The surface this binder covers lies on a Perlucin-like protein from Branchiostoma. It runs along an exposed helix and a neighbouring strand bearing methionine and tyrosine, then out to a patch of loops and short strands with aromatic and acidic side chains. The minibinder has 73 residues, and it meets this surface with a long N-terminal loop and two helices.

Target sequence: MQTVSAATCPDGYMKYREVCYKAFDTYKTFSESAEICRSDGGTLAMPRDAGINAFLYSLTTTLGSNDDFWFGLHDQRQEGKWTWMDDTALGTGNYTAWAADQPNSYKGEEDCALLHTGWYDYPCQEKEGFFCQVIP

Starting binder: QNPNNPRNGERERLRQRGATVEGRMEQFAEVLTVIARVGTPEEVALMVKLAKMAFTPEQVAEILRRAAEALAQ

This is the structural model for those sequences.
Amino acid sequence: MQTVSAATCPDGYMKYREVCYKAFDTYKTFSESAEICRSDGGTLAMPRDAGINAFLYSLTTTLGSNDDFWFGLHDQRQEGKWTWMDDTALGTGNYTAWAADQPNSYKGEEDCALLHTGWYDYPCQEKEGFFCQVIP
Amino acid sequence: QNPNNPRNGERERLRQRGATVEGRMEQFAEVLTVIARVGTPEEVALMVKLAKMAFTPEQVAEILRRAAEALAQ
């Protein structure tokens, strides 16, 4: 008998391991994307390992999208100190999927991370697709 | 809006790969291979279910063949 509210994923989300994920192919800034995820009860997705990262990328493929997608990693508070949406640091030795020569912090203005096969830093005010995650 | 970023060309080349069904099949086979290496059989089954939502049965069979070849090395 189900006794826990919100045990299933919200509409349009797919469960991978114990977390629900959704790719949005609508163009929003990093902060707008984060707010949409929060209104769904979650955050921008945090691909902390290769499996989660691959799963997120697969969601873009099922959408038929070849765009870039925000995820929940940024260095807006301090350049070069990447931080997840839950305020934990991207630590030395943690999983990363930075594309070649990334992050490059172009002009010191690329403070948010997006996914297109690999991770890229990019200006947070640009409009991109995004991934949300929700814990049921 | 980073026209002078030296990585913009690489991102565009990767986008072009995803613009065709063949490129998307390659990309999906690559991610399926990752999941098969680091995930569980249940996670692999989920990826196959996703493939069936996005590709024809013939395309799914080819994706599976490519992933199996990659895993066999």
């Amino acid at each position: 008998m189900q006794t826990v509210s919100a045990a299933t994923c919200p509409d349009g989300y797919m469960k991978y391991r114990e977390v629900c994920y959704k790719a949005f192919d609508t163009y929003k800034t990093f902060s707008e994307s984060a707010e949409i995820c929060r209104s769904d009860g979650g955050t921008l997705a945090m691909p902390r390992d290769a499996g989660i990262n691959a799963f997120l990328y697969s969601l873009t493929t099922t959408l038929g999208s070849n765009d870039d997608f925000w995820f929940g990693l940024h260095d807006q508070r301090q350049e070069g100190k990447w931080t997840w949406m839950d305020d934990t640091a991207l630590g030395t030795g943690n999983y990363t999927a930075w594309a070649a020569d990334q992050p490059n912090s172009y002009k010191g203005e690329e403070d948010c991370a997006l996914l297109h096969t690999g991770w890229y830093d990019y200006p947070c005010q640009e409009k991109e697709g995004f991934f949300c995650q929700v814990i049921p | 809006q980073n026209p002078n970023n030296p990585r913009n060309g690489e991102r565009e080349r990767l986008r072009q790969r995803g613009a065709t069904v063949e490129g998307r099949m390659e990309q999906f086979a690559e991610v399926l291979t990752v999941i098969a290496r680091v995930g569980t059989p249940e996670e692999v089954a989920l990826m196959v279910k996703l493939a069936k939502m996005a590709f024809t049965p013939e395309q799914v069979a080819e994706i599976l063949r490519r992933a199996a070849e990659a895993l066999a090395q």

All the structures and binding effects here are computed rather than measured, so however plausible, they remain predictions. Mutations are always in the binder, and each design is compared with the baseline, the best design up to that point.

Q: Binder F55, in the loop after helix 2, rests against target T61. Rank F55R against the baseline: which is predicted to bind more strongly?

A: The baseline, by a wide margin. The variant cannot be placed on the target with confidence, so its contacts are unknown. A phenyl ring can cover threonine's methyl group, and a flexible, charged arginine is probably a poor substitute.

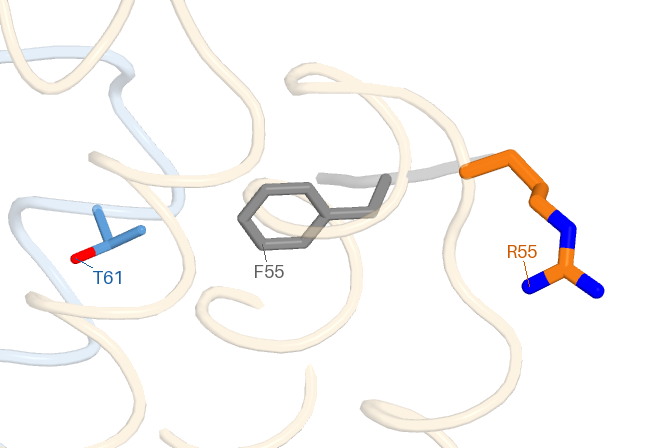
F55R near target T61, with the variant laid onto the earlier pose; in the close-ups the old side chain is gray, the new one orange and target residues blue. Here and below, any dashes link polar atoms that lie close in one sampled model; the description keeps to bonds found in a majority of the models.

Q: Binder N8, in the long loop, has no lasting contact with the target. Is N8F a predicted upgrade?

A: No, it is a sideways move, and the baseline stays. The ring only grazes target Y122, and small gains and losses occur elsewhere. A hydrophobic group presumably earns little unless it is buried.

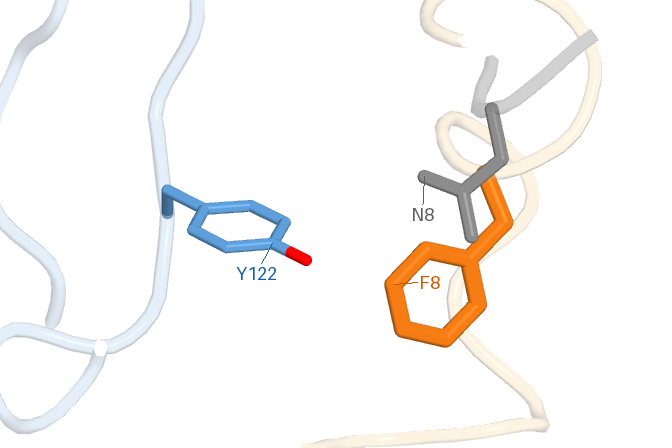
N8F beside target Y122.

Q: Binder N2, near the tip of that loop, brushes target Y106, E110, Y122 and P123. What does N2P do to predicted binding?

A: It strengthens it, and N2P joins the baseline. The proline keeps no regular contact with the target, so contacts do not explain the gain. It may help by restricting a floppy backbone.

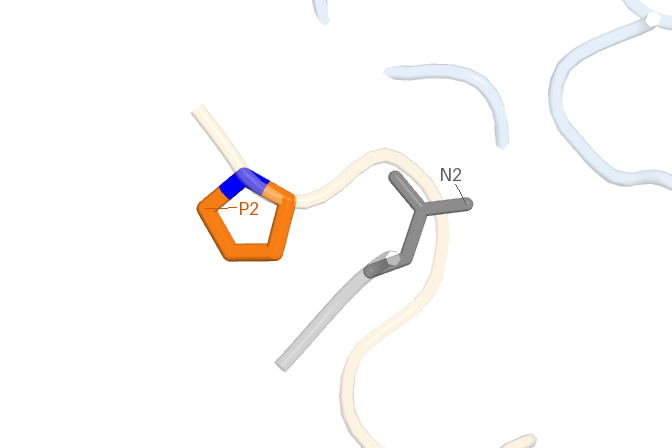
N2P, with the old binder laid onto the new pose and no target residue close enough to draw.

Q: In the binder's long loop, E10 grazes target Y120, while L14 lies against target H116 and makes a backbone hydrogen bond to it. V34 on helix 1 touches target A50 and A54, and the binder's own A54 on helix 2 touches target T62. How is predicted binding affected by E10M+L14K+V34Y+A54I?

A: Very negatively, and no reliable pose emerges. Tyrosine and isoleucine may crowd the target helix, but with these mutations made together, none can be singled out.

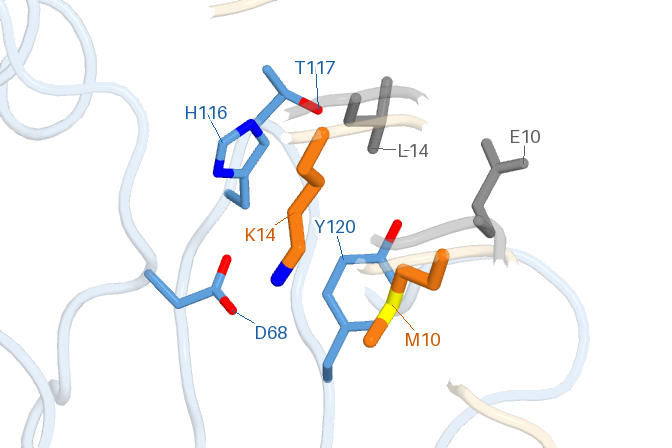
L14K and E10M laid onto the earlier pose, with target D68, H116, T117 and Y120.

Q: Take binder A54 alone, with its methyl group against target T62. Between A54Q and the baseline, which should bind more strongly?

A: The baseline is predicted to be far stronger. Glutamine still touches target T62 and binder M47 now reaches target F55, but the whole pose shifts. There may be room here only for a small side chain, which would also fit the previous design's isoleucine.

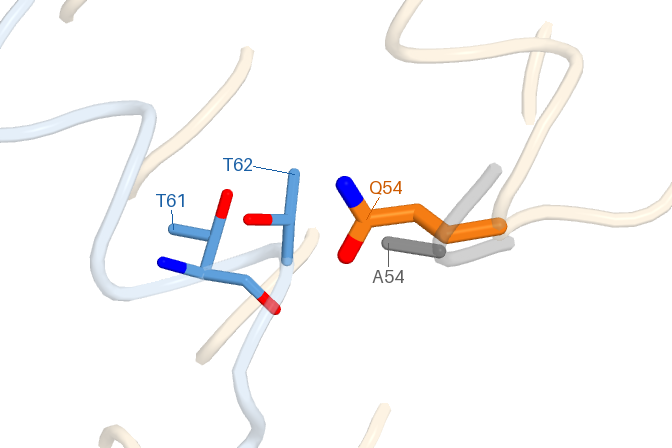
A54Q with target T61 and T62.

Q: Binder Q27, on helix 1, leans on target Y57 and hydrogen-bonds to it. Would we expect Q27Y to be an upgrade?

A: No, it is a large predicted downgrade. The tyrosine touches target Y57 and T117, but the hydrogen bond is gone. Despite some new loop contacts, binder R11, L14 and V34 lose their packing on target Y120, H116 and A54, respectively. The ring probably both removes a useful polar interaction and disturbs the surrounding fit.

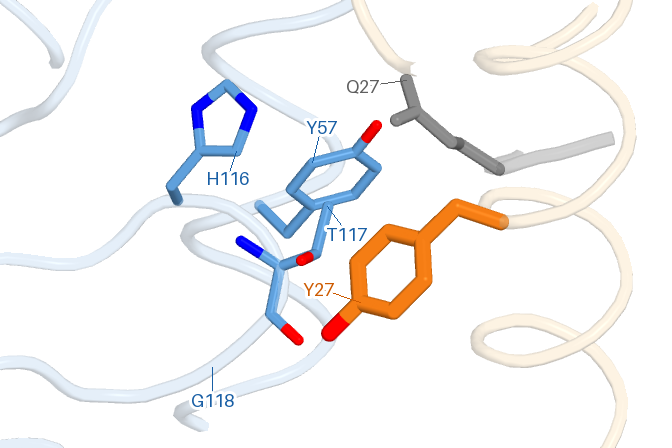
Q27Y among target Y57, H116, T117 and G118.

Q: Binder L50, on helix 2, nestles among target M14, F55 and T62. What is L50E expected to do to binding?

A: It weakens predicted binding. The glutamate still reaches target M14 and T62 and gains a hydrogen bond to target S58, but it leaves target F55. One hydrogen bond probably cannot repay the cost of stripping water from a carboxylate in such a greasy spot.

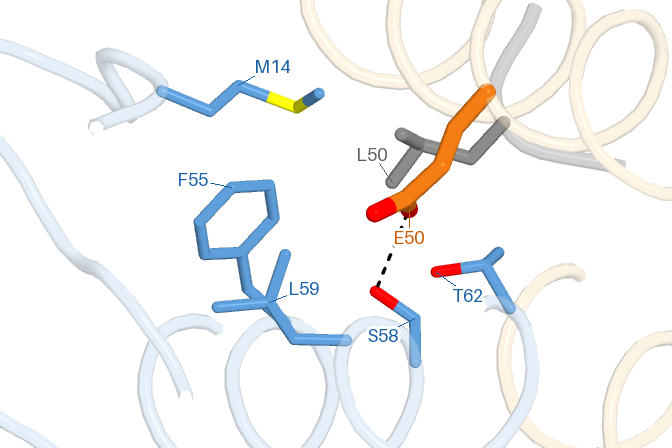
L50E with target M14, F55, S58, L59 and T62.

Q: Binder E43, on helix 2, touches target Y16 and R17, with a hydrogen bond to the first and a salt bridge to the second. How does E43D affect modelled binding?

A: It hardly does, so the baseline is unchanged. The shorter aspartate stays against target Y16 but loses both polar links. These may be worth little at an exposed edge, where water competes for them.

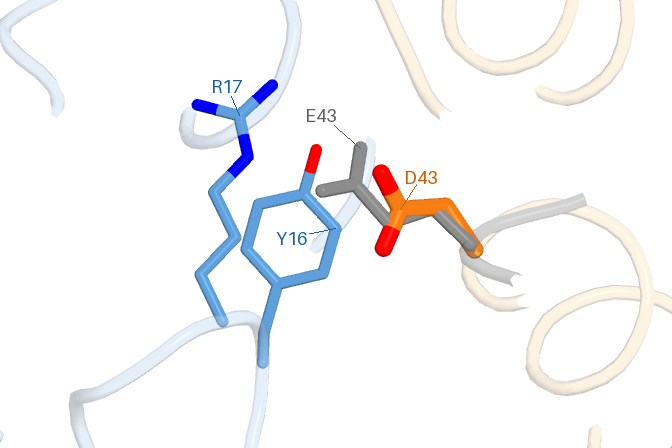
E43D beside target Y16 and R17.

Q: Binder R11, in the long loop, forms a salt bridge with target D68 and lies across target Y120 and Y122. Which ranks higher for predicted binding, R11W or the baseline?

A: The baseline does. Tryptophan touches and hydrogen-bonds to target D68 and H116, but gives up the salt bridge and the tyrosines. Arginine's combination of reach and positive charge seems to suit this acidic, aromatic patch better.

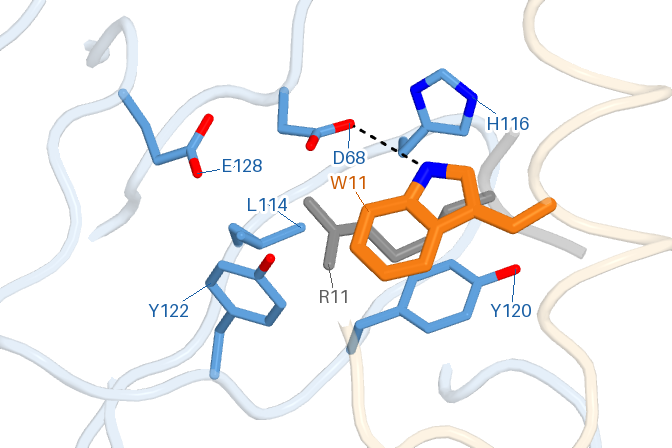
R11W with target D68, L114, H116, Y120, Y122 and E128.

Q: Binder Q1, at the very start of the chain, has no settled partner on the target. Do the predictions make Q1L an upgrade?

A: No, the two come out about level, and glutamine stays. Leucine finds no partner either, as is reasonable for a loose chain end.

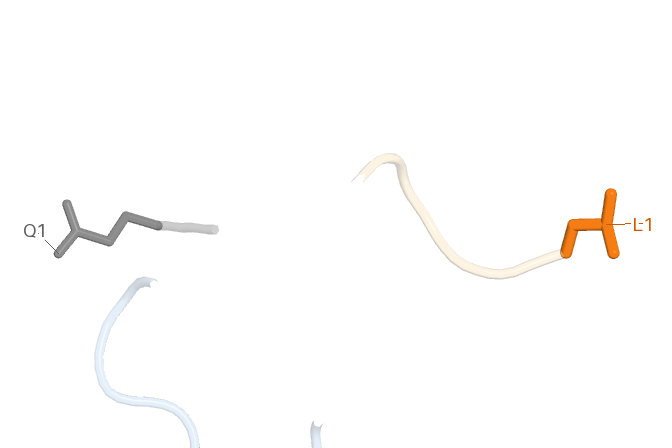
Q1L, with the old binder laid onto the new pose and no target residue within drawing range.

Q: Return to binder R11, with its salt bridge to target D68 and its contact with target Y120 and Y122. What does R11Q do to computed binding?

A: It weakens it. Glutamine holds no stable contact, and binder L14 also slips off target H116. Both replacements for R11 remove its charge and both fare worse, suggesting that arginine helps tether the loop in this pose.

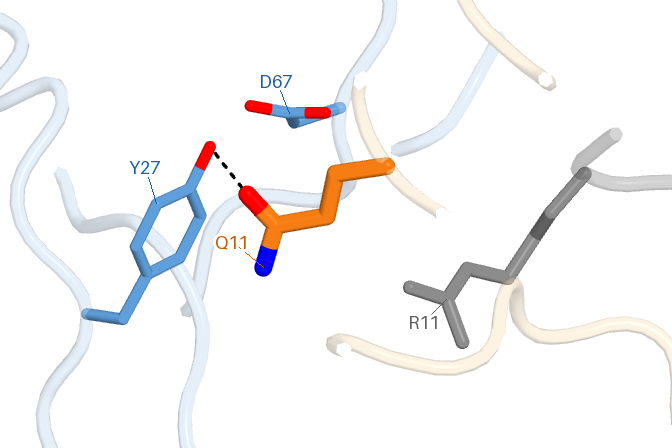
R11Q, with the old binder laid onto the new pose and target Y27 and D67 drawn.

Q: Binder V31, on helix 1, presses against target A54 and Y57. How is predicted binding affected by V31A?

A: Positively, and V31A joins N2P in the baseline. Alanine keeps target A54 and trades target Y57 for S58. Removing the branched side chain may let the binder and target helices settle together more comfortably.

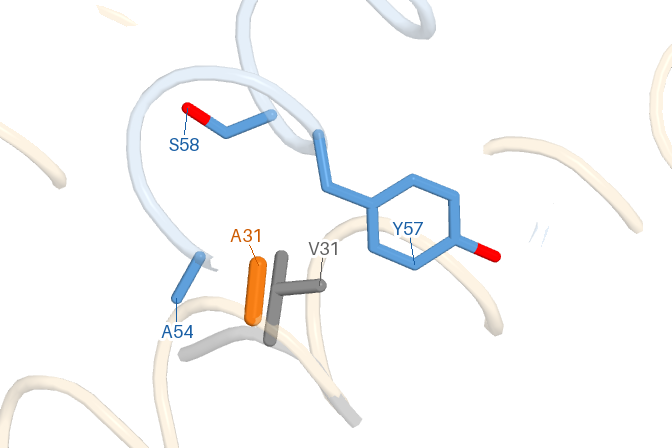
V31A with target A54, Y57 and S58.

Q: In this baseline, binder E43 still hydrogen-bonds to target Y16 and forms a salt bridge with target R17. Rank E43D against it: which is predicted to be stronger?

A: Neither; they look equivalent, and glutamate stays. This time aspartate keeps the salt bridge as well as touching target Y16, though it loses the hydrogen bond. The outcome is the same with or without the bridge, which suggests that it contributes little.

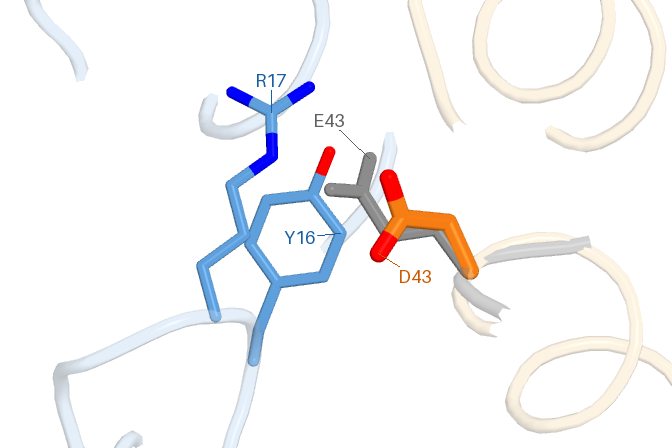
E43D in the V31A background, with target Y16 and R17.

Q: In the binder's long loop, N4 skims target Y106 and R7 has no regular partner. On helix 2, E43 engages target Y16 and R17, and M47 rests on target S58. Is N4R+R7H+E43A+M47L a predicted upgrade?

A: No, it is a steep downgrade, with no trustworthy pose. Removing the acid or swapping flexible methionine for branched leucine could matter, but so could the loop mutations, and this design cannot separate them.

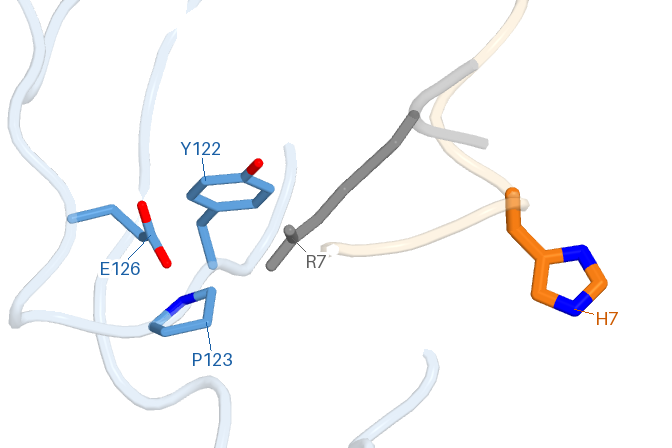
R7H laid onto the earlier pose, with target Y122, P123 and E126.

Q: In the binder's long loop, E10 lightly touches target Y120 and A19 has no steady partner. On helix 2, E43 engages target Y16 and R17, while L50 now sits among target M14, S58, L59 and T62. What does E10H+A19D+E43D+L50I do to predicted binding?

A: It strengthens it, and all these mutations enter the baseline. The pose shifts: I50 meets target M14, F55 and S58, and D43 rests on target Y16. Binder Q27, M47 and M53 gain contact with target T117, F55 and T62, respectively.

Meanwhile, H10 has no lasting contact, D19 sits near the like charge of target D67, and binder R11 loses its salt bridge. Binder L14 leaves target H116, and A31 leaves target S58. Better helix packing may outweigh these costs, but no single mutation can be credited; E43D alone made no clear difference.

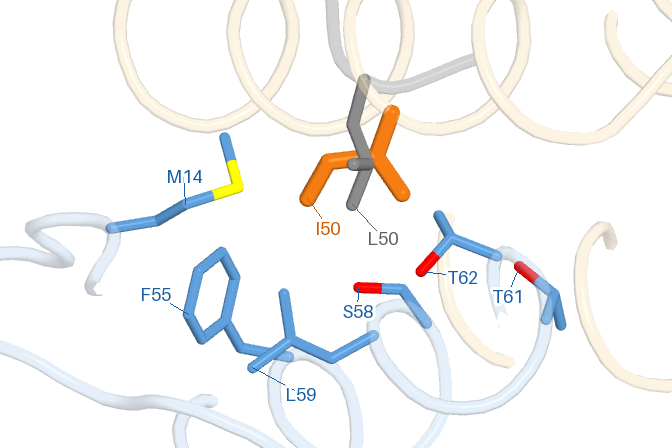
L50I with target M14, F55, S58, L59, T61 and T62.

Q: Binder F28, on helix 1, spans target S58 and T61. How do we expect F28L to affect binding?

A: Negatively, according to the prediction. Leucine reaches only target S58, and the pose shifts. Binder A31 regains target S58, but binder Q27, M47 and A54 lose target T117, F55 and T61, respectively. The broad ring probably helps seat both helices.

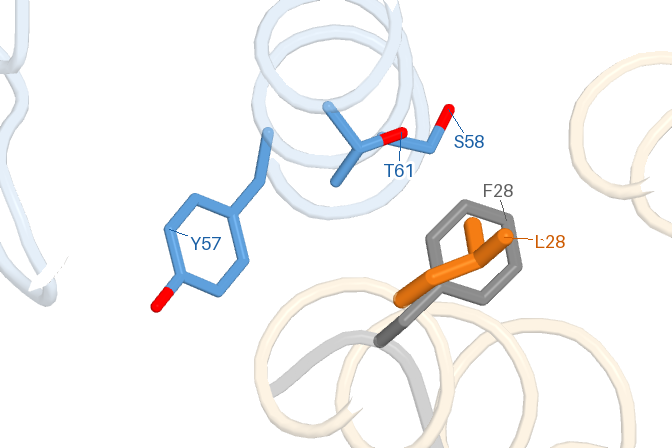
F28L with target Y57, S58 and T61.

Q: Binder R15 touched target N66, D68 and H116 at the start, but has no persistent contact in the current baseline. Which is predicted to bind more strongly, R15H or the baseline?

A: They look about equal, so arginine stays. Histidine merely brushes target S65. With this part of the loop disengaged, there is apparently little to lose.

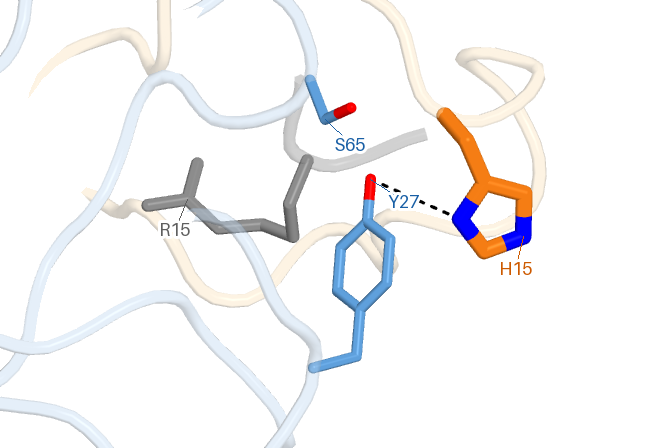
R15H, with the old binder laid onto the new pose and target Y27 and S65 drawn.

Q: Binder L46, on helix 2, fits against target Y16 and F55. Is L46F an upgrade in predicted binding?

A: No, it is a large downgrade. The ring keeps target F55 but trades target Y16 for M14, and the pose shifts, bringing binder L14 and R15 against target H116 and D67. Even among aromatic neighbours, phenylalanine is probably too bulky for the space leucine fills.

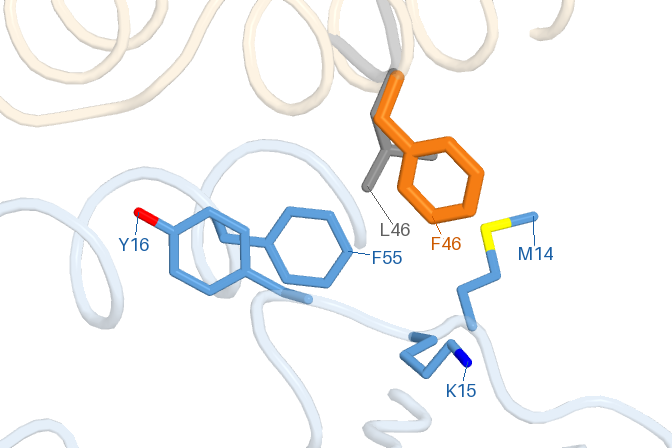
L46F with target M14, K15, Y16 and F55.

The best design overall is therefore N2P+E10H+A19D+V31A+E43D+L50I. It has a confidently modelled interface and is predicted to bind far more strongly than the start.

Final binder: QPPNNPRNGHRERLRQRGDTVEGRMEQFAEALTVIARVGTPEDVALMVKIAKMAFTPEQVAEILRRAAEALAQ

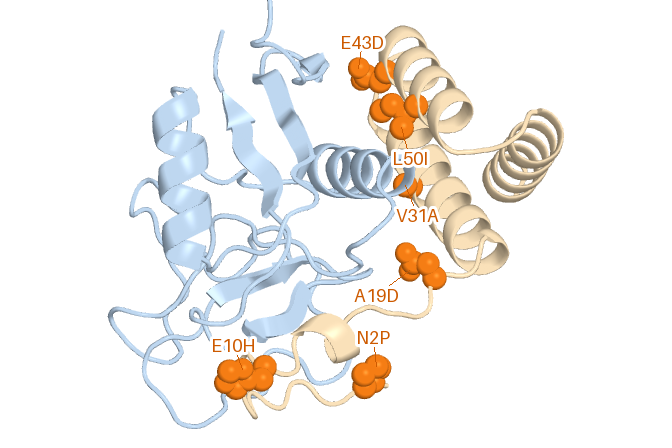
The whole final complex, with the target pale blue, the binder pale orange and the side chains that differ from the start as orange spheres.

What does this target want from a binder? The predictions favor a close, mostly hydrophobic fit along the target helix from A50 to T62 and against target M14 and Y16. On the binder, they favor phenylalanine at 28 and 55, both against target T61, and small alanines at 31 and 54. They favor aliphatic side chains at 46 and 50 around target F55, and glutamine over tyrosine at 27, beside target Y57. Binder V34, I35, M47 and M53 complete this face, although none is tested alone. Either acid serves at binder position 43.

The long loop's role depends on the pose. Arginine is favored at binder position 11 while it reaches target D68, but the final loop is held instead by binder N4, at target D121 and Y122, and binder P6, at target Y106. Proline is favored at binder position 2, even without a contact.

The predictions argue against added bulk at binder positions 27, 46 and 54, a smaller side chain at 28, and charged replacements at 50 or 55. Hydrophobic groups on loose parts of the loop bring no predicted gain, so the place to concentrate is the fit of the binder's helices.